# Designing an antibody against the repressor SmtB

The target was SmtB, a helix-turn-helix transcriptional repressor from Corynebacterium, and the binder was an antibody Fv.

Target sequence: MPEHTDASSALHAHNRAASTVLGALGSEIRISILALLIEREYLVSELVTQLHRPQPLISQHLRVLKNAGIVVSHPQGRSRCYRLRTPELSDLFREIISLAATAHQYLPPATSAHTATQSDVD

Starting design: VH: QVQLQESGPGLVKPSETLSLTCTVSGFSVLLYHHHWVRQAPGKGLEWLGVIFLTGLINYNTPFTSRLTISVDTSKNQFSLKLSSVTAADTAVYYCARSDEGAFDHWGQGTLVTVSS VL: EIVLTQSPDFQSVTPKEKVTITCRASQSVGSALHWYQQKPDQSPKLLIKHATTLVSGIPSRFSGSGSGTDFTLTINSLEAEDAATYYCQQNRPATITFGQGTKLEIK

Structure prediction before any mutation:
């Protein structure tokens, strides 16, 4: 008879994967990237232009999203094009935004001044 | 049910500012990108601009100096101001939302006439 | 800017006939092309998204095809209520454009 996999070990693996995905979402600039990607795929240069941020920074955040399995890329001409890995991620993203809108009513008025610490979310 | 509705004055004098508001219901204005589109009488559709759900704004190039789009999340509304209007700005103005790049819901449209 | 050119500008058609409307993009938009119907004094109504996907609630006589630069909207058996102006729209770059429109009238 085949042996069953240890359920406790499989549960820990799923928890680590979920933590990685949630950590990748925990950045204002990555949220802004995802807000664009729910509409269509983008070239890195287009994201740079739209977000008014330097390309090395945009590329760094795209790598975090890609490594977490949230986005994929493919070459397009001399550039790279990024999109959501699956269309269903757009629905999840909107649910997160909806939850955040409810939670915002409980935040102190000066929380937007702390955007410089968003890179600490790993 | 998902609905968008334009409101504002139907008559605007030349050189003044055209001001319209779109009230959305059945969904939060925070969850989608929102657009303004216009149609001069007997003419085709012309995209004016978008406000993204993040608050970032893109304007169609001819309008960058005259157009302002804004959002009021507490009223579930977004708005358009077009300054220094002329007779060429007479049109039906639509608000719309996009999902995956397509305009899946439109307001009913409101005619704005620019006349002395 | 991507220019969308529709053909024909105008067509007078008989009920039950097959109608074909084309949209050509000045450069590739992939599948980021959408079709709308606008009846007199009404707002546009989305028919087809992403070149080929029929929107829920739209009659199955409507279909879309194409990719890249050449796209077609087909009405397989025209109904009287299909008299309207039809527009294509692209969203590949950040700047959105519409075709000039195709007006269908019933003979």
């Amino acid at each position: 008879m085949p042996e069953h996999t240890d359920a406790s070990s499989a549960l820990h693996a799923h928890n680590r994967a979920a933590s990685t995905v949630l950590g990748a979402l925990g950045s204002e600039i990555r949220i802004s990237i995802l807000a664009l990607l729910i509409e269509r795929e983008y070239l890195v240069s287009e994201l740079v232009t739209q977000l008014h941020r330097p390309q090395p920074l945009i590329s760094q955040h795209l790598r975090v999203l890609k490594n977490a399995g949230i986005v994929v890329s493919h070459p397009q001409g001399r550039s790279r094009c990024y999109r959501l890995r699956t269309p269903e991620l757009s629905d999840l993203f909107r649910e997160i935004i909806s939850l955040a809108a409810t939670a915002h009513q409980y935040l102190p008025p000066a929380t937007s001044a702390h955007t410089a610490t968003q890179s600490d979310v790993d | 049910q998902v609905q968008l509705q334009e409101s504002g004055p139907g008559l605007v004098k030349p050189s003044e500012t055209l001001s319209l508001t779109c009230t959305v219901s059945g969904f939060s204005v925070l969850l989608y990108h929102h657009h303004w589109v216009r149609q001069a009488p007997g003419k085709g559709l012309e995209w004016l601009g978008v406000i993204f759900l993040t608050g970032l704004i893109n304007y169609n190039t001819p309008f960058t100096s005259r157009l302002t789009i804004s959002v009021d999340t507490s009223k579930n509304q977004f708005s358009l101001k077009l300054s220094s209007v002329t007779a060429a700005d007479t049109a039906v103005y639509y608000c719309a939302r996009s999902d995956e790049g397509a305009f899946d819901h439109w307001g009913q449209g409101t005619l704005v006439t620019v006349s002395s | 800017e991507i220019v969308l050119t529709q053909s024909p500008d105008f067509q007078s058609v008989t009920p039950k006939e097959k109608v074909t409307i084309t949209c050509r993009a000045s450069q590739s938009v992939g599948s980021a092309l959408h079709w709308y119907q606008q009846k007199p004094d009404q707002s546009p109504k989305l028919l087809i998204k992403h070149a080929t996907t029929l929107v829920s609630g739209i009659p199955s006589r409507f279909s879309g095809s194409g990719s890249g630069t050449d796209f077609t909207l087909t009405i397989n058996s025209l109904e009287a209520e299909d008299a309207a102006t039809y527009y294509c729209q692209q969203n590949r770059p950040a700047t959105i454009t519409f075709g000039q429109g195709t007006k269908l009238e019933i003979k």

All structures and binding effects described here were computed, not measured. The prefixes H: and L: mark the heavy and light chains, and target residues carry no prefix. Numbering runs sequentially along each chain rather than following an antibody scheme.

The site was largely helical. Nonpolar residues such as A35, L36, F93 and I97 lay among charged and polar ones, including E39, E46, Q50, R94 and the loop residue R40. The heavy chain covered most of this surface, while CDR-L3 faced R40 and E46. Each substitution was made in, and compared with, the working design, meaning the best variant up to that point.

## 1. H:H33M

In CDR-H1, H:H33 hydrogen-bonded to the backbone of A35 and rested against E39. Methionine was predicted to weaken binding severely. The variant could not be placed reliably on the target, probably because methionine offers neither a flat ring nor a side-chain hydrogen-bond donor.

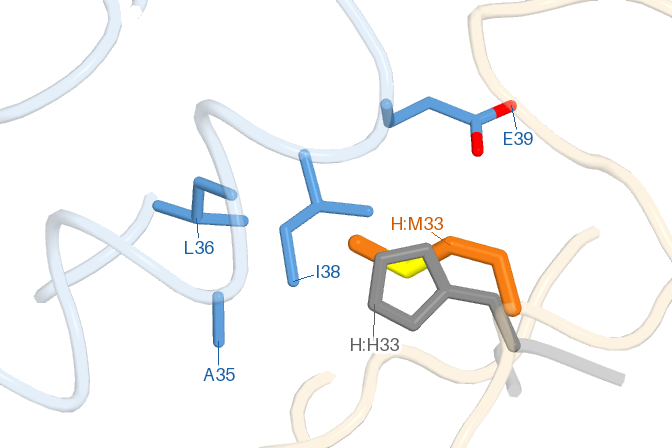
H:H33M is shown with the old side chain in gray, the new one in orange, and target residues A35, L36, I38 and E39 in blue. Each close-up shows one of several predicted models, with close polar atoms joined by dashes; the text goes by what most predictions agree on, which may be fewer bonds.

## 2. L:A94D

L:A94, in CDR-L3, only grazed R40. Aspartate was predicted to be tolerated, with no real gain, and was not kept. It formed a salt bridge with R40, whose benefit may have been offset by the cost of stripping water from both charges.

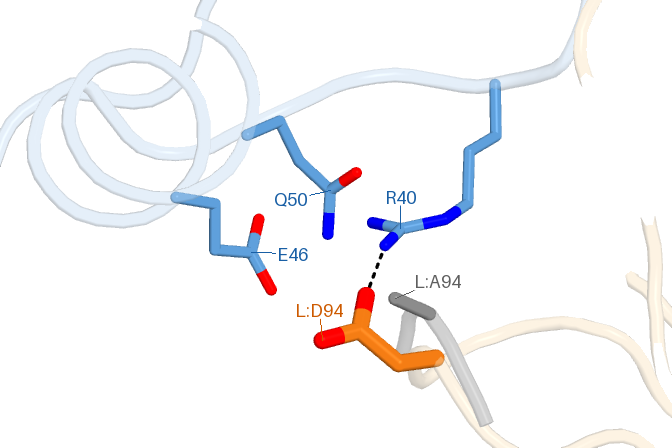
L:A94D is shown with target residues R40, E46 and Q50.

## 3. L:R92K

L:R92 of CDR-L3 formed a salt bridge with E46 and a backbone hydrogen bond to R40, whose positive charge lay near its own. Lysine left the expected affinity about the same and was not adopted. It kept both interactions with R40 but lost the salt bridge, and H:L56 parted from Q50. Neither lost contact appeared essential.

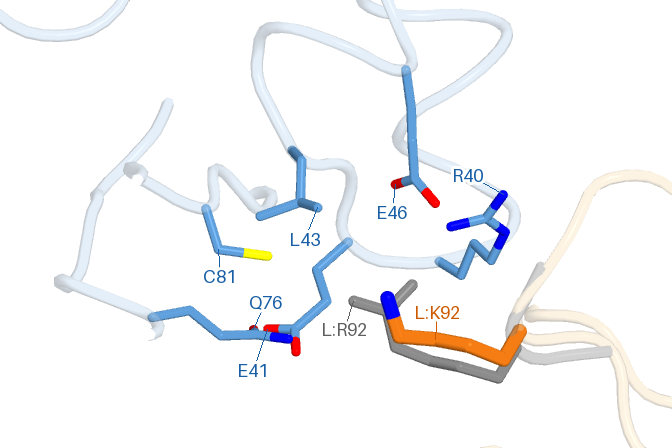
L:R92K is shown with target residues including R40, E41 and E46.

## 4. H:E100Q

In CDR-H3, H:E100 made only glancing contact with I38 and E39. The glutamine variant matched the working design in silico and was set aside. Its backbone gained a hydrogen bond to E39, while H:L56 lost contact with Q50. Removing a negative charge near E39 was apparently not enough to help.

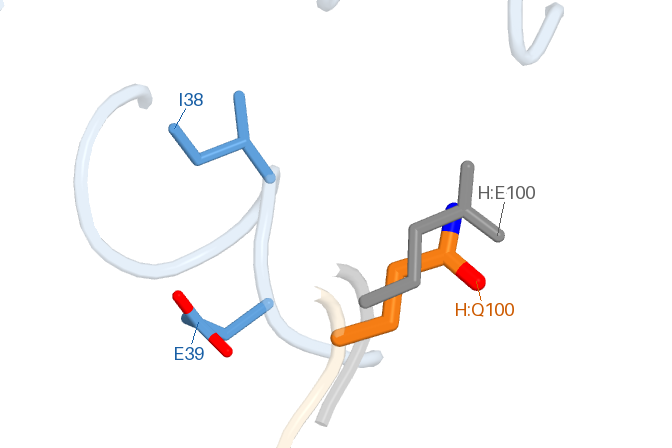
H:E100Q appears beside target residues I38 and E39.

## 5. H:Y32T

The CDR-H1 residue H:Y32 lay against R94. Threonine was predicted to be highly damaging, and no dependable model of the complex emerged. An aromatic ring gives arginine a broad surface to lie on, which a short, branched side chain probably could not supply.

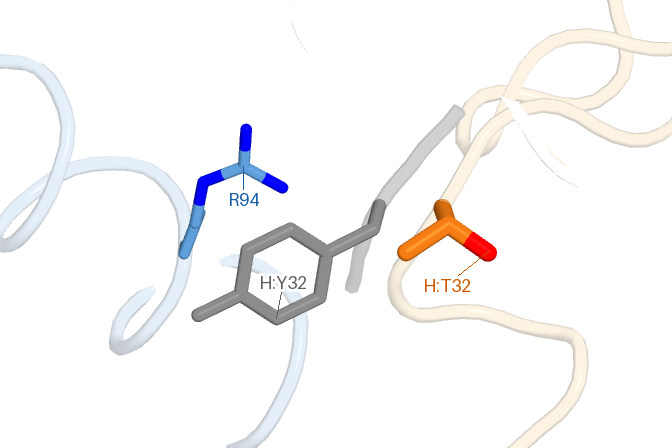
H:Y32T appears beside target residue R94.

## 6. H:H33Y

This trial put tyrosine in place of H:H33, the histidine that bonded to the A35 backbone and touched E39. The variant outperformed the starting sequence in silico and became the working design.

Tyrosine preserved both contacts and also reached I38. Nearby, H:F52 traded L36 for A35, I38 and F93, while H:L31 lost S98 and H:L53 lost A35. The larger ring seemed to improve the nonpolar fit while still supplying a hydrogen bond.

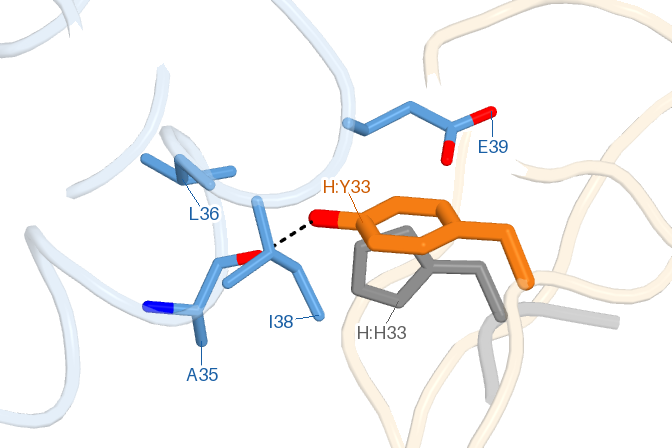
H:H33Y is shown with target residues A35, L36, I38 and E39.

## 7. H:S98P

H:S98, in CDR-H3, hydrogen-bonded to E39. Proline was expected to reduce affinity sharply, and the binding arrangement became uncertain. Proline cannot donate a hydrogen bond and also restricts the backbone, so either property could have been responsible.

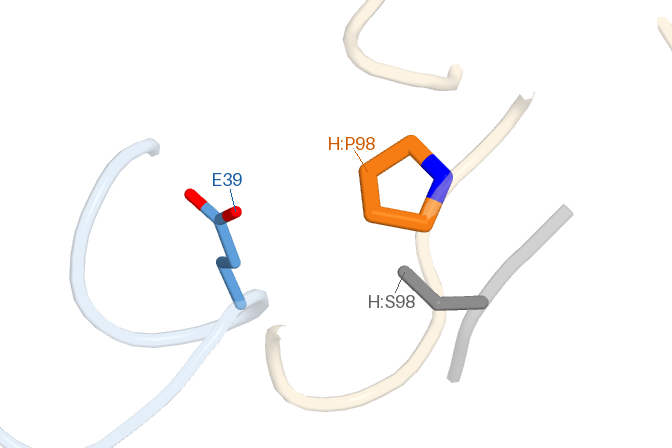
H:S98P appears beside target residue E39.

## 8. H:Y32Q

Glutamine was tried in place of H:Y32, the tyrosine resting on R94. This variant underperformed by a wide margin in silico and had no well-defined placement. Together with H:Y32T, it suggested that a polar group, whether on a short or a longer side chain, could not replace the ring.

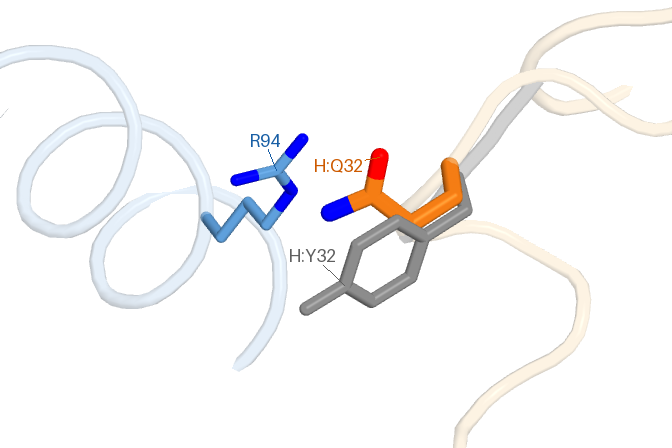
H:Y32Q is laid onto the earlier design's pose, with target residue R94.

## 9. H:L31Y

In CDR-H1, H:L31 packed against R94 and I97, and its backbone hydrogen-bonded to R94. Tyrosine was predicted to weaken binding greatly. Its contacts could not be assigned with confidence, but the long, rigid ring may have fitted poorly against this helix.

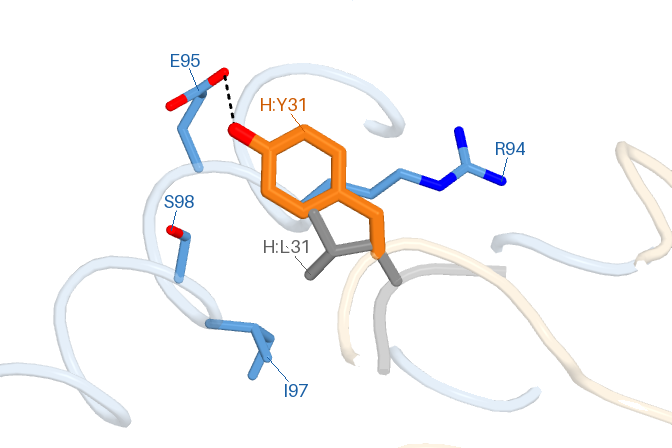
H:L31Y is shown with target residues R94, E95, I97 and S98.

## 10. H:Y33N

H:Y33 bonded to the A35 backbone and lay against I38 and E39. Substituting asparagine was predicted to be severely damaging and left no trustworthy bound structure. Asparagine can donate a hydrogen bond, but it probably lacked the reach and packing surface of histidine or tyrosine.

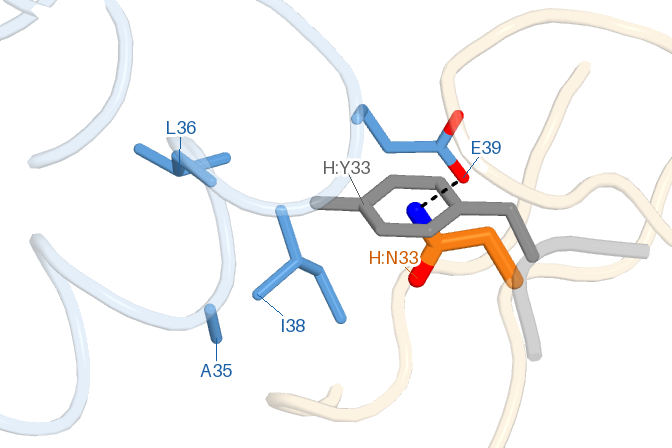
H:Y33N is shown with target residues A35, L36, I38 and E39.

## 11. H:S98N

Here asparagine replaced H:S98, the serine hydrogen-bonded to E39. Affinity was expected to fall steeply, and the antibody's position was again unresolved. Since a polar replacement failed as proline had, this position probably depended on serine's small size and the exact placement of its hydroxyl.

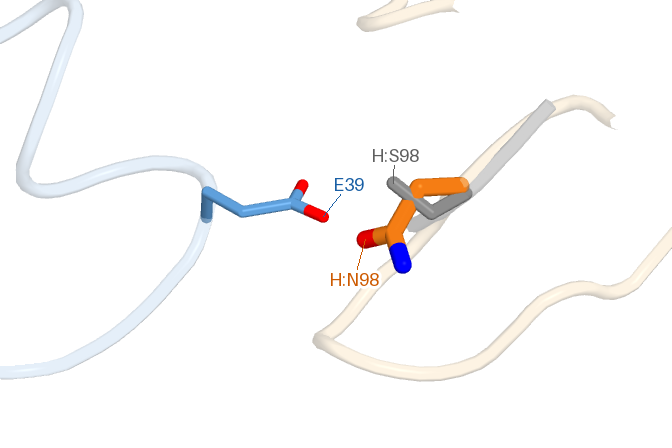
H:S98N is laid onto the earlier design's pose, with target residue E39.

## 12. H:E100R

In the working design, H:E100 brushed I38, E39 and P87. Arginine was predicted to strengthen binding greatly, and it was carried forward alongside H:H33Y.

The new residue packed against P87 and made a backbone hydrogen bond to E39. Glutamine had made that bond without benefit, although in an earlier background. The gain therefore more likely came from the added packing and from a positive charge near the acidic E39, even though no salt bridge was modelled.

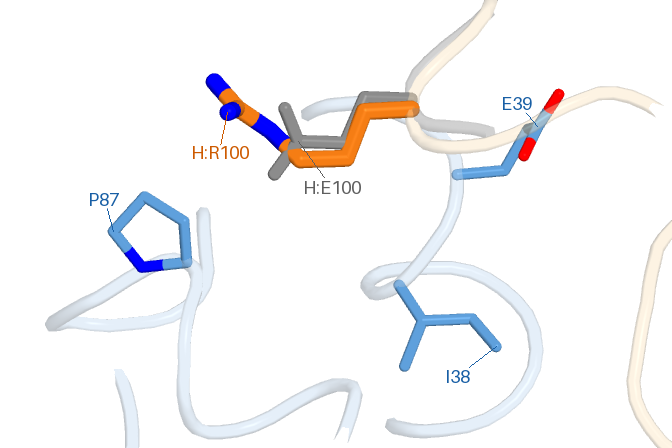
H:E100R is shown with target residues I38, E39 and P87.

## 13. H:G101R

The adjacent CDR-H3 residue, H:G101, hydrogen-bonded to E39 through its backbone. With arginine there, the design underperformed badly in silico. That bond survived and the side chain met R40, but H:R100 lost its hydrogen bond to E39, and L:R92 lost both its hydrogen bond to R40 and its salt bridge with E46. Extra bulk and positive charge beside R40 probably displaced these neighbours.

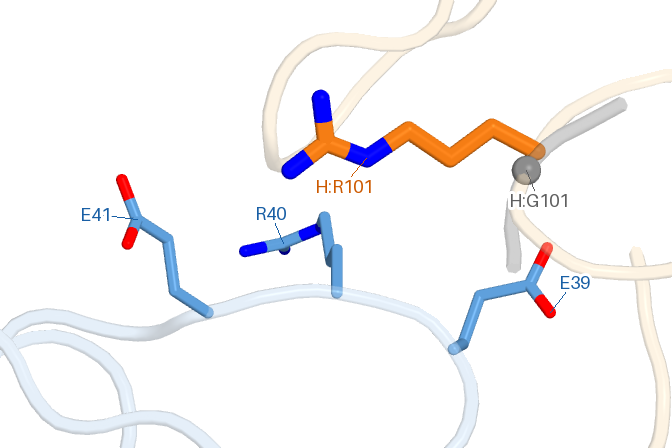
H:G101R is shown with target residues E39, R40 and E41.

## 14. L:R92K

Lysine was tested in the updated working design, where L:R92 still paired with E46 and bonded through its backbone to the like-charged R40. The substitution was predicted to be neutral, so arginine stayed. Lysine retained the backbone bond and exchanged E46 for a salt bridge with E41 and a hydrogen bond to Q76. This polar edge seemed to offer a positive side chain roughly equivalent options.

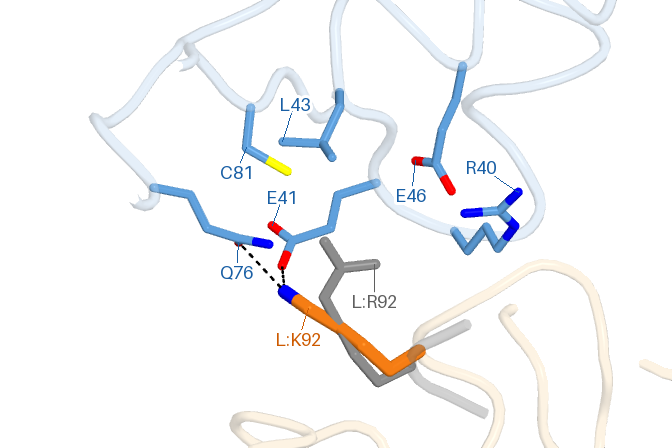
L:R92K is shown with target residues including R40, E41, E46 and Q76.

## 15. L:N91W

By this stage, L:N91 of CDR-L3 only skimmed E39 and R40. Tryptophan was expected to reduce affinity and was rejected. It packed against E39, and H:L56 gained contact with Q50. However, H:F52 lost F93, L:R92 lost its hydrogen bond to R40, and H:D99 came close to the similarly negative E39. Accommodating the large ring apparently cost more than it returned.

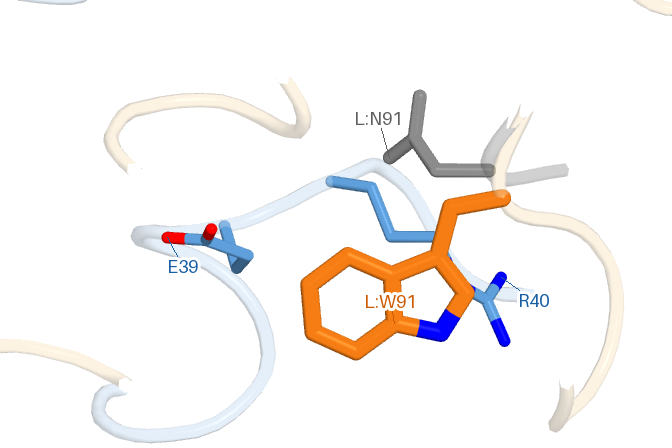
L:N91W is shown with target residues E39 and R40, the old binder being laid onto the new pose.

## 16. H:G55W

H:G55, in CDR-H2, had no consistent contact with the target. Tryptophan was predicted to be advantageous and joined the working design. Its ring lay against S32, A35 and L51, and H:L53 gained contact with F93. The likely benefit was that it covered free, largely nonpolar surface without costing any existing contact.

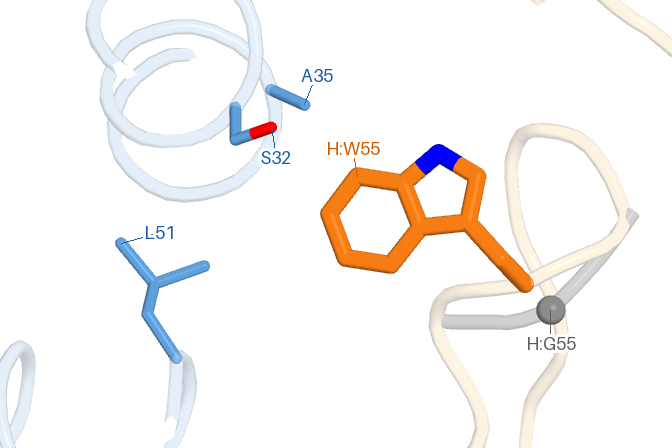
H:G55W is shown with target residues S32, A35 and L51.

## 17. H:L31Y

With H:R100 and H:W55 present, tyrosine again replaced H:L31, which touched R94, I97 and S98 and made a backbone hydrogen bond to R94. The substitution was predicted to weaken binding, though by less than in trial 9, and leucine was retained. Tyrosine kept the hydrogen bond and the contacts with I97 and S98, but it no longer packed against R94, and H:L30 lost I97. Both trials suggested that the more compact leucine suited this helix better.

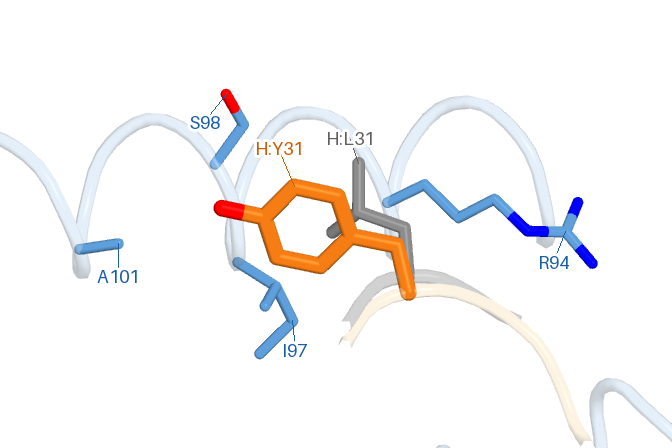
H:L31Y is shown with target residues R94, I97, S98 and A101.

## The resulting design

The best design combined H:H33Y, H:E100R and H:G55W. It far outperformed the starting design in silico, and its interface was modelled with confidence.

Final design: VH: QVQLQESGPGLVKPSETLSLTCTVSGFSVLLYYHHWVRQAPGKGLEWLGVIFLTWLINYNTPFTSRLTISVDTSKNQFSLKLSSVTAADTAVYYCARSDRGAFDHWGQGTLVTVSS VL: EIVLTQSPDFQSVTPKEKVTITCRASQSVGSALHWYQQKPDQSPKLLIKHATTLVSGIPSRFSGSGSGTDFTLTINSLEAEDAATYYCQQNRPATITFGQGTKLEIK

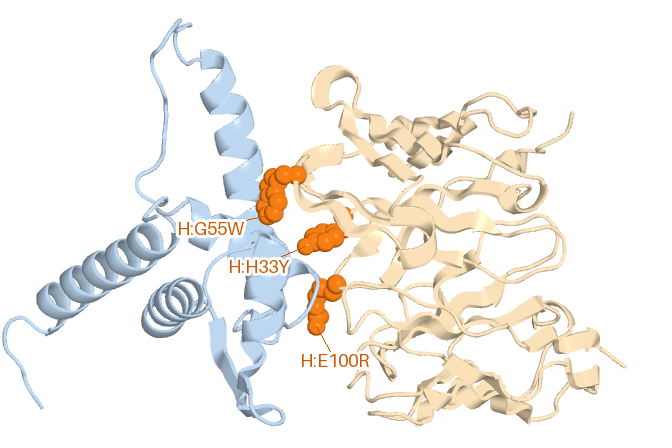
The whole final complex is shown with the target in pale blue, the binder in pale orange, and the side chains that differ from the start as orange spheres.

## What SmtB wants from a binder

On the nonpolar helical surface, the predictions favored aromatic side chains: a hydrogen-bonding ring at H:Y33 for the A35 backbone, I38 and E39, and a large ring at H:W55 for S32, A35 and L51. H:F52, H:L53 and H:L56 completed this patch, although they were never varied. Around R94, the preferred residues were a compact aliphatic H:L31 and an aromatic H:Y32, accompanied by an untested salt bridge from H:D99.

Near E39, the predictions favored a small hydroxyl at H:S98, a long, positive H:R100 reaching P87, and glycine over arginine at H:G101. The light-chain edge was more permissive, accepting either lysine or arginine at L:R92, while an extra salt bridge to R40 brought no computed gain.

The models argued against removing the rings at H:Y32 and H:Y33, replacing H:S98, or adding bulk at H:L31, H:G101 or L:N91. Larger side chains were favored where they reached free target surface and left the neighbouring hydrogen bonds and salt bridges intact.